The target is a bacterial DUF4286 domain-containing protein.

Target sequence: MVIYQVLCTVPRAIEDEWRLWMLREHIRDVMNTEMFEHVMVARVLKPADDAHVRYCIQYYAPTLEHYEQYRKDFAPVLQAAHNAKYGGTISIERTVMVTDDAEHVERTERQR

Starting nanobody, numbered sequentially along the chain: EVQLVESGGGLVQAGGSLRLSCVASGIILKNGLLAWYRQPPGNERDWVATILGGFTSYADSVKGRFTVSRDNAKNTLYLQMNSLEPEDTATYYCWDNRNQIWGQGTLVTVSS

The predicted pose of the binder on its target:
Amino acid sequence: MVIYQVLCTVPRAIEDEWRLWMLREHIRDVMNTEMFEHVMVARVLKPADDAHVRYCIQYYAPTLEHYEQYRKDFAPVLQAAHNAKYGGTISIERTVMVTDDAEHVERTERQR
Amino acid sequence: EVQLVESGGGLVQAGGSLRLSCVASGIILKNGLLAWYRQPPGNERDWVATILGGFTSYADSVKGRFTVSRDNAKNTLYLQMNSLEPEDTATYYCWDNRNQIWGQGTLVTVSS
Repeated sequence: MVIYQVLCTVPRAIEDEWRLWMLREHIRDVMNTEMFEHVMVARVLKPADDAHVRYCIQYYAPTLEHYEQYRKDFAPVLQAAHNAKYGGTISIERTVMVTDDAEHVERTERQR
Repeated sequence: EVQLVESGGGLVQAGGSLRLSCVASGIILKNGLLAWYRQPPGNERDWVATILGGFTSYADSVKGRFTVSRDNAKNTLYLQMNSLEPEDTATYYCWDNRNQIWGQGTLVTVSS
């Protein structure tokens, strides 16, 4: 499983507008490419910032090939669309990760 | 009824040009993510080009030769194909990301 993570730093003044646009349009467009099976959207609680809120968006692709196809076929236009609307206002960090075999590691049972 | 209908395919000599059209009915193409794909005889469907708003992206094999564009007044997606090569022989399909629909395809045959 490959995780495409997008970490957005959003001024609080535009959080509600940006979040609605992301959920109703942008994330939907990404998911409709069918290169990802899941998406998770999380608001970062820590570290905290009075002026900004951070959102972590993780898209889950079955294989690296699915992610690479998304990156070639769709990402340029989708990233350009976000930048045209919010460039210079919202900063973005992008990370690509692969899940480790330890994803099903159980905690040690407590003795007694 | 929601439909995409491709047209403009045909037989053309190598080095020639064709313009494909994809007309939508029952939906509006404006500002949506749209793509062209092609399926060579006996092969899988390959990505050709993507358009979203004013942004475009192309497969390496067609860059500089093909141009995707949209006419919102006619609710039509176009693919201008120049400097055609026999390897461009395929059935060409348009795709609407938001509505998850394919056109029926139009055959392009490039002879040497």

Every structure here, and every gain, loss or lack of change, is a computed estimate rather than a measurement.

Q: What happens when F55L and S57G are made together in the binder's CDR2?

A: Predicted affinity decreases sharply. The binder's Phe55 lies along a target helix, against Val77, Ala80, Ala81 and Ala84, and the smaller leucine no longer reaches Ala84. Gly57 gives up the serine's contact with target Pro76 and only grazes Val77. Both mutations thin the coverage of this helix, and either could be responsible. The starting design remains the running best.

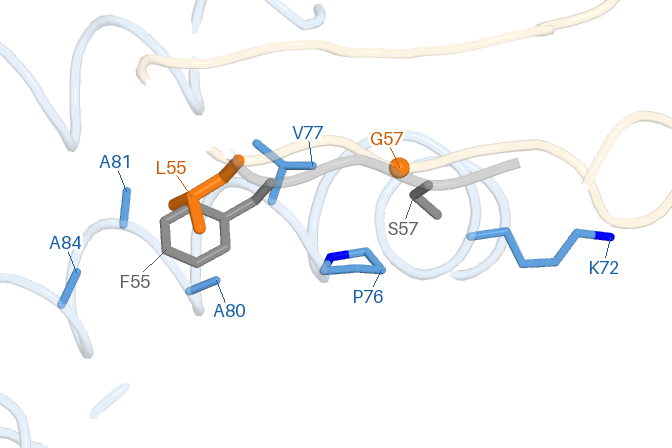
F55L and S57G near target Pro76, Val77, Ala80, Ala81 and Ala84, with old side chains gray, new ones orange and target residues blue. The close-ups each come from a single predicted structure, whose polar contacts are dashed; the discussion ignores those that don't recur across predictions.

Q: How does the binder fare with F55V in CDR2 and N97D in CDR3?

A: The pair is predicted to be severely damaging, and the mutant cannot be placed reliably on the target. In the running best, binder Asn97 hydrogen-bonds to the backbone of target Asp29. Aspartate lacks that side-chain donor and would bring negative charge to an acidic neighbor, while valine has much less reach than Phe55. Both explanations are only inferences from the old contacts.

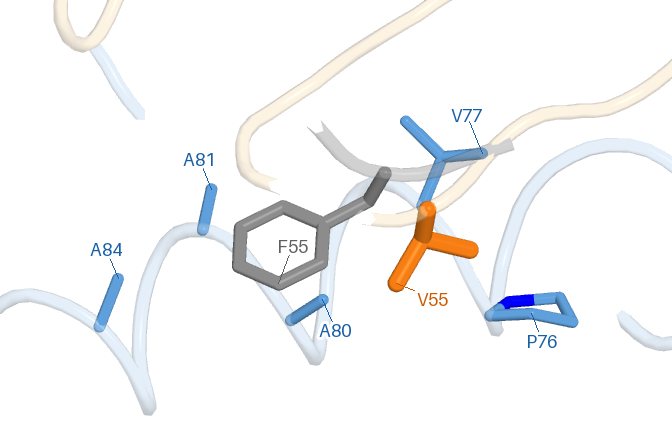
F55V with target Pro76, Val77, Ala80, Ala81 and Ala84.

Q: What is the effect of two hydrophobic replacements, S57W and N97L?

A: This mutant underperforms in silico. Binder Trp57 touches target Val77 as well as Pro76, and Leu97 rests against target Asp29, Asn32, Thr33 and Phe74. However, the hydrogen bonds of Asn97 disappear, as does the one from binder Thr50 to the backbone of target Asp73. The added nonpolar contact apparently fails to repay these losses.

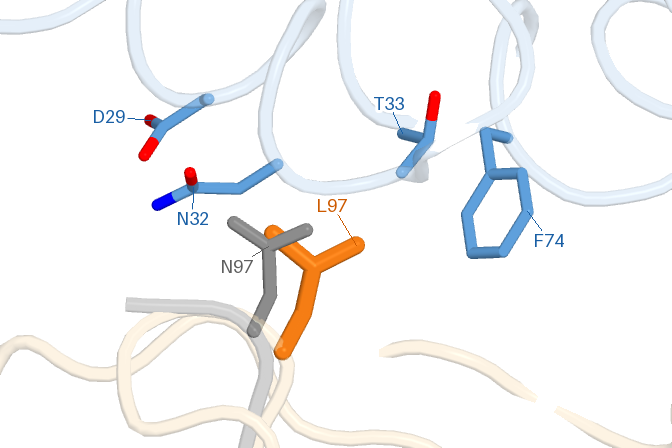
N97L with target Asp29, Asn32, Thr33 and Phe74.

Q: What follows from G32S in CDR1 combined with S57R in CDR2?

A: The combination is computed to be unfavorable. Binder position 32 makes no lasting target contact as either glycine or serine. Arg57 stays against target Pro76 and adds a hydrogen bond to the backbone of Lys72, so the contacts do not explain the decline.

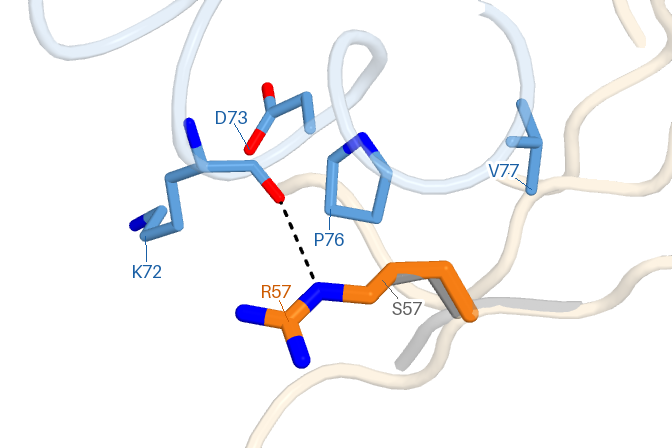
S57R beside target Lys72, Asp73, Pro76 and Val77.

Q: What if two aromatic residues become asparagine, through F55N and W95N?

A: Predicted affinity decreases steeply. Of the target patch that Phe55 covers, Asn55 retains only Ala80. In CDR3, Trp95 merely brushes target Asn32 and Glu34, and Asn95 has no persistent partner. Binder Leu33 also loses target Phe74, and binder Leu52 loses Leu78. A short polar amide probably suits the nonpolar helix face poorly, although removing the tryptophan may contribute too.

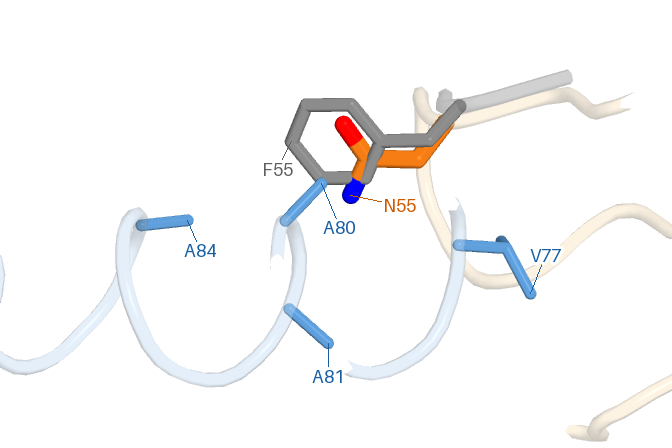
F55N with target Val77, Ala80, Ala81 and Ala84.

Q: What does the single CDR3 mutation N99E do?

A: It is predicted to be advantageous, and the mutant becomes the running best. Neither Asn99 nor Glu99 stays in contact with the target, but binder Trp95 now settles against target Asn32. An indirect effect on the loop is possible, though the contacts establish no cause.

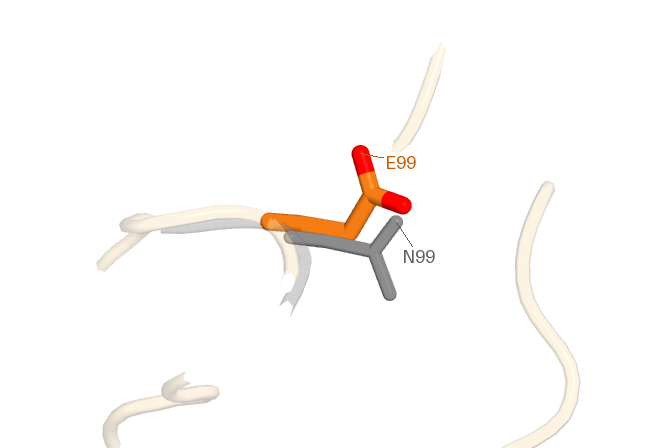
N99E, with no target residue near enough to be drawn.

Q: With Glu99 carried forward, how does T50L in CDR2 perform?

A: It underperforms badly in silico. Binder Thr50 hydrogen-bonds to the backbone of target Asp73 and leans on Val77. Leucine, which has no hydroxyl, trades these for contact with Phe74. Meanwhile binder Leu33 loses target Phe74 and Leu78, and framework Trp47 loses target Lys72. The site seems to need a compact hydrogen-bonding residue that leaves room for its neighbors.

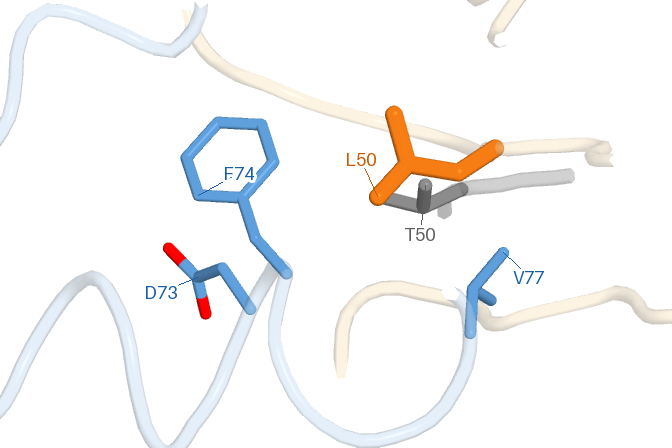
T50L beside target Asp73, Phe74 and Val77.

Q: What comes of pairing T50I with L52H in CDR2?

A: The result is computed to be highly unfavorable, and the binder shifts on the target. Ile50 lacks the hydrogen bond to target Asp73 and sits against Val77, Ala80 and Ala81. Whereas Leu52 covers target Val77, Leu78 and Ala81, His52 meets Trp21 and hydrogen-bonds to Asp29. Binder Trp47 leaves target Lys72 and Asp73. The original pair plausibly holds CDR2 in register with the helix.

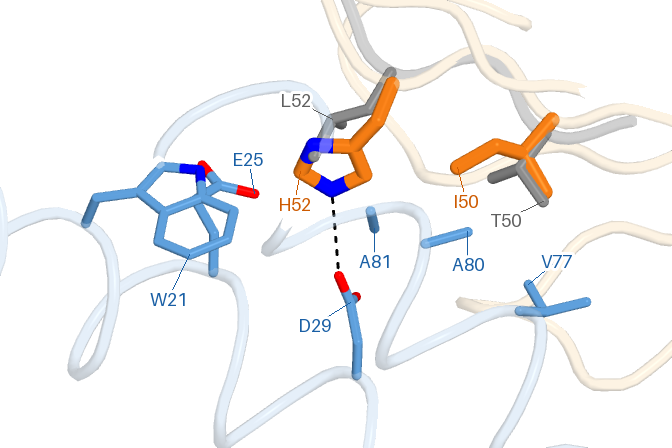
T50I and L52H, with the old binder laid onto the new pose, near target Trp21, Asp29, Val77, Ala80 and Ala81.

Q: How does the design respond to G54E in CDR2?

A: Predicted affinity increases, so Glu54 joins Glu99 in the running best. Position 54 has no stable target contact before or after. The new interaction is elsewhere, a hydrogen bond from Gln100 in CDR3 to target Glu34. It may help, but how the mutation would promote it is unclear.

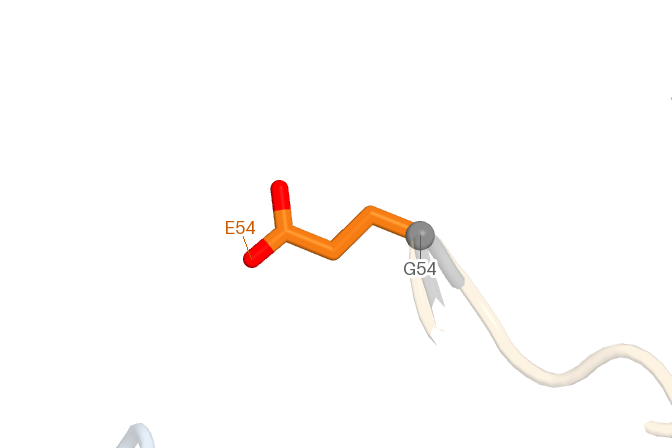
G54E, with no target residue close enough to appear.

Q: What happens with L33W in CDR1 and L52I in CDR2?

A: Together they are predicted to be very damaging, and no dependable model of the complex emerges. In the running best, binder Leu33 touches target Phe74 and Leu78, and Leu52 shares Leu78 with it. Tryptophan may be too bulky here, or isoleucine's branch near the backbone may spoil the fit. Staying hydrophobic is evidently not enough.

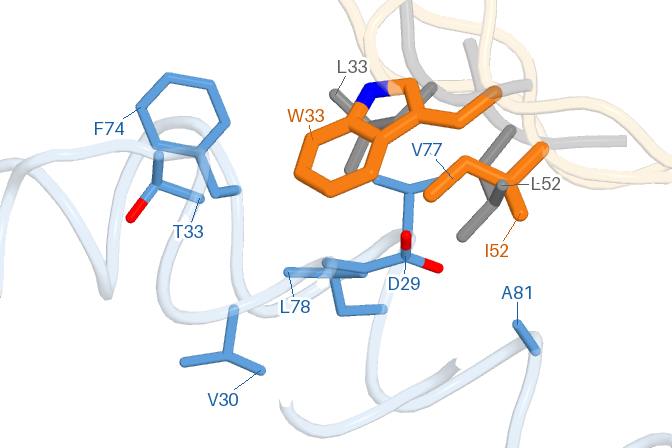
L33W and L52I with target Asp29, Phe74, Val77, Leu78 and Ala81.

Q: What does S57N do on its own?

A: It is predicted to be tolerated, performing about as well as the running best, which keeps Ser57. Asn57 preserves the contact with target Pro76 and adds a hydrogen bond to the backbone of Lys72, while binder Asn97 loses its packing against target Asn32. A small polar residue seems acceptable here, but as with Arg57, the extra bond comes with no overall gain.

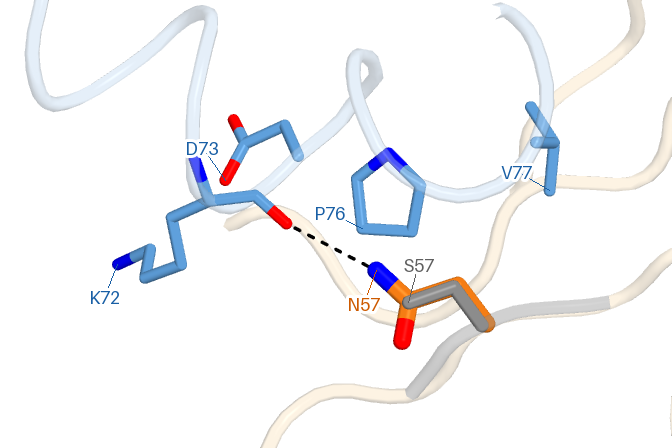
S57N beside target Lys72, Asp73, Pro76 and Val77.

Q: What is the effect of adding a ring hydroxyl through F55Y?

A: Predicted affinity decreases. Tyr55 covers target Val77, Ala80, Ala81 and Ala84 just as phenylalanine does, so the contacts alone give no reason. The hydroxyl may be costly to draw out of water beside side chains that cannot hydrogen-bond to it. With the leucine, valine and asparagine mutants, this suggests a preference for a large, wholly nonpolar ring.

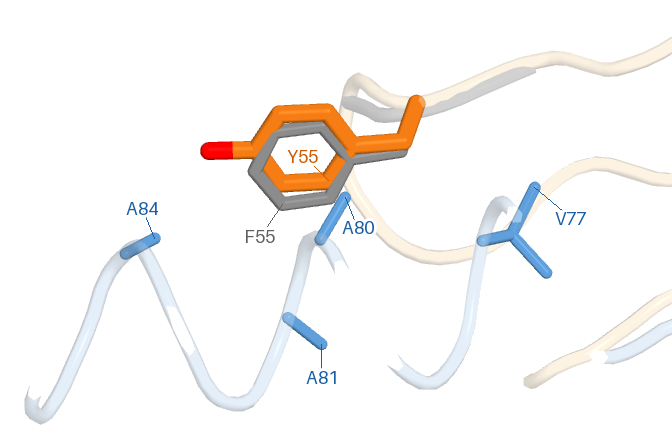
F55Y with target Val77, Ala80, Ala81 and Ala84.

Q: How does a mutant carrying T50H and L52T fare?

A: It is computed to be strongly unfavorable, and its position on the target is uncertain. Binder Thr50 by now touches target Phe74 as well as Val77 while bonding to the Asp73 backbone, and a histidine ring may not fit that space. Thr52 would offer less nonpolar surface than leucine to target Val77, Leu78 and Ala81. The two effects cannot be separated.

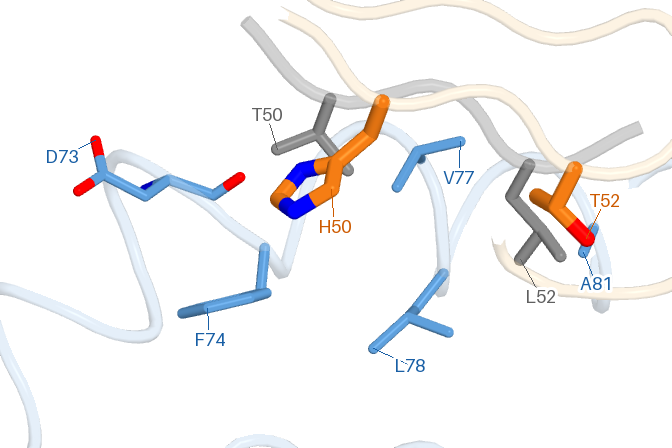
T50H and L52T with target Asp73, Phe74, Val77, Leu78 and Ala81.

Q: What results from L33P in CDR1 together with R98K in CDR3?

A: The mutant outperforms the running best in silico, and both mutations are carried forward. Pro33 keeps the leucine's contacts with target Phe74 and Leu78 and adds Asp29. Binder Arg98, at this stage, forms a salt bridge with target Glu25 but lies near the like charge of target Arg28. Lys98 bridges to both Glu25 and Asp29 without that close approach.

Elsewhere, binder Ala35 meets target Phe74, and framework Tyr37 touches and hydrogen-bonds to target Asp73, although binder Trp95 and Asn97 lose packing against Asn32 and Asp29, respectively. The compact proline may let its neighbors come closer while lysine matches the charges better, but this mutant alone cannot divide the credit.

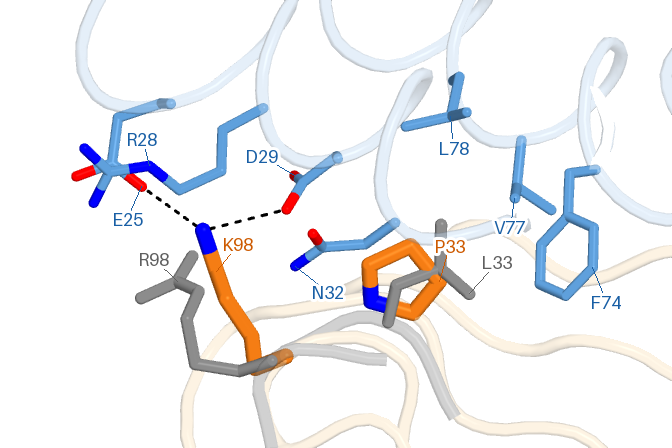
L33P and R98K with target Glu25, Arg28, Asp29, Phe74 and Leu78.

Q: On this background, what does S57I do?

A: It causes a large decrease in predicted affinity. Ile57 adds target Val77 to the serine's contact with Pro76, but binder Thr50 loses Val77. Binder Ala35 and Tyr37 also lose their packing against target Phe74 and Asp73. A bulky residue here may disturb the surrounding fit, which would agree with the tryptophan and arginine mutants and with the tolerance of asparagine.

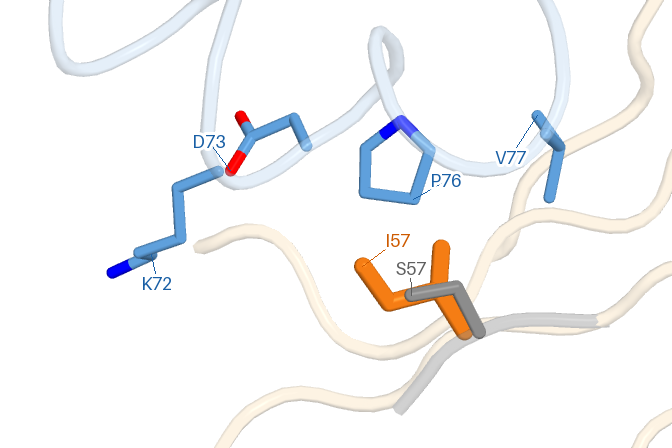
S57I beside target Lys72, Asp73, Pro76 and Val77.

Q: What happens when P33K is combined with L52I?

A: The pair is predicted to be highly damaging, leaving no trustworthy arrangement of the complex. Lysine would put a long, charged side chain where Pro33 meets the target's nonpolar Phe74 and Leu78. Yet L52I also appears in the earlier poor mutant with L33W, so it could be responsible in both cases.

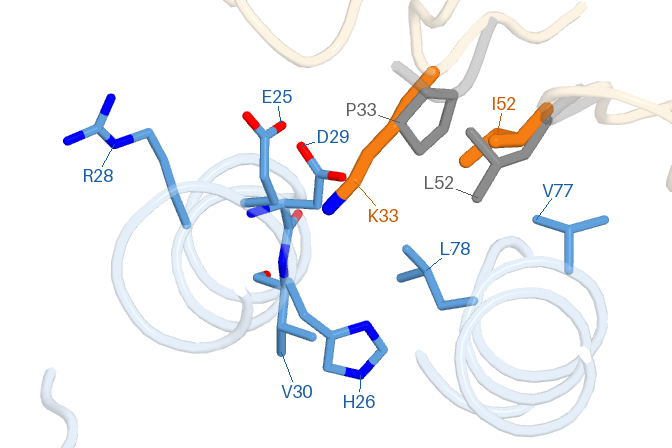
P33K and L52I, laid onto the earlier design's pose, near target Glu25, Arg28, Asp29, Val77 and Leu78.

Q: What if P33L restores the original leucine while Lys98 stays?

A: The reversal is computed to be unfavorable. Leu33 keeps target Phe74 but lacks the proline's contacts with Asp29 and Leu78. Binder Ala35 loses Phe74, Tyr37 no longer rests against target Asp73, and Trp47 loses a hydrogen bond to that residue's backbone. This isolates a benefit of proline, probably in seating the nearby binder surface. The separate value of Lys98 remains unsettled.

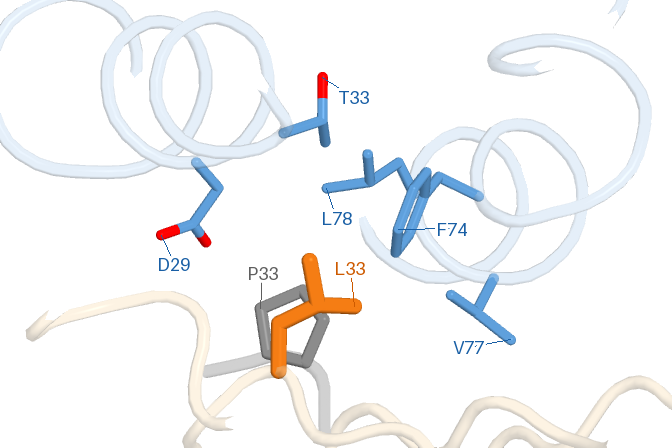
P33L with target Asp29, Thr33, Phe74, Val77 and Leu78.

Q: How does N97L perform by itself?

A: It underperforms by a wide margin in silico. Binder Asn97 hydrogen-bonds to the backbones of target Asp29 and Thr33 and nestles against Asn32, Thr33 and Phe74. Leucine retains only the contact with Asn32 and the hydrogen bond to it from its own backbone. Binder Pro33 loses target Phe74 and Leu78, and Ala35 loses Phe74. The amide seems to anchor CDR3 and support the adjoining hydrophobic patch, consistent with the poor N97D mutant.

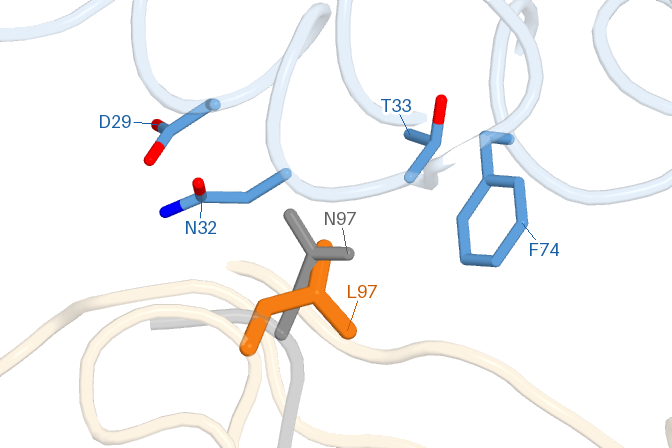
N97L beside target Asp29, Asn32, Thr33 and Phe74.

The overall best design carries L33P, G54E, R98K and N99E. It far outperforms the starting nanobody in silico, and its interface is predicted with confidence.

Final sequence: EVQLVESGGGLVQAGGSLRLSCVASGIILKNGPLAWYRQPPGNERDWVATILGEFTSYADSVKGRFTVSRDNAKNTLYLQMNSLEPEDTATYYCWDNKEQIWGQGTLVTVSS

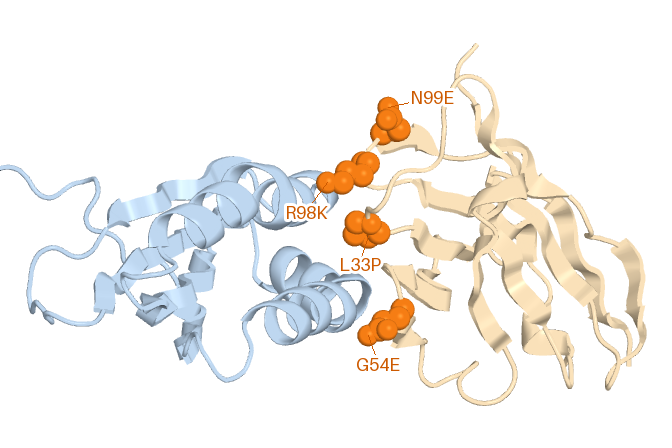
The whole final complex, with the target pale blue, the binder pale orange and side chains that differ from the start as orange spheres.

The predictions favor a binder that covers the target's helical surface from Phe74 to Ala84 with closely fitted nonpolar side chains. That means a compact proline at 33 against target Phe74 and Leu78, leucine at 52 against Val77, Leu78 and Ala81, and phenylalanine at 55 reaching along to Ala84. Binder Ala35 and Trp95 help surround Phe74.

Around this patch, they favor polar anchors, many directed at the target's backbone. Binder Thr50, Trp47 and Tyr37 hold target Asp73, while Asn97 and Gln100 engage the stretch from Asp29 to Glu34. Lys98 supplies a positive charge to target Glu25 and Asp29, and position 57 does best with a small polar residue beside Pro76. Glutamates at binder positions 54 and 99 are favored without steady contacts of their own.

The predictions disfavor hydrophobic replacements at binder positions 50 and 97, bulk at 57, and a smaller or more polar residue at 55. Large residues at 33 and replacements of Leu52 also look risky, though most of that evidence comes from paired mutations. A new contact tends not to pay when it costs the neighboring residues their fit.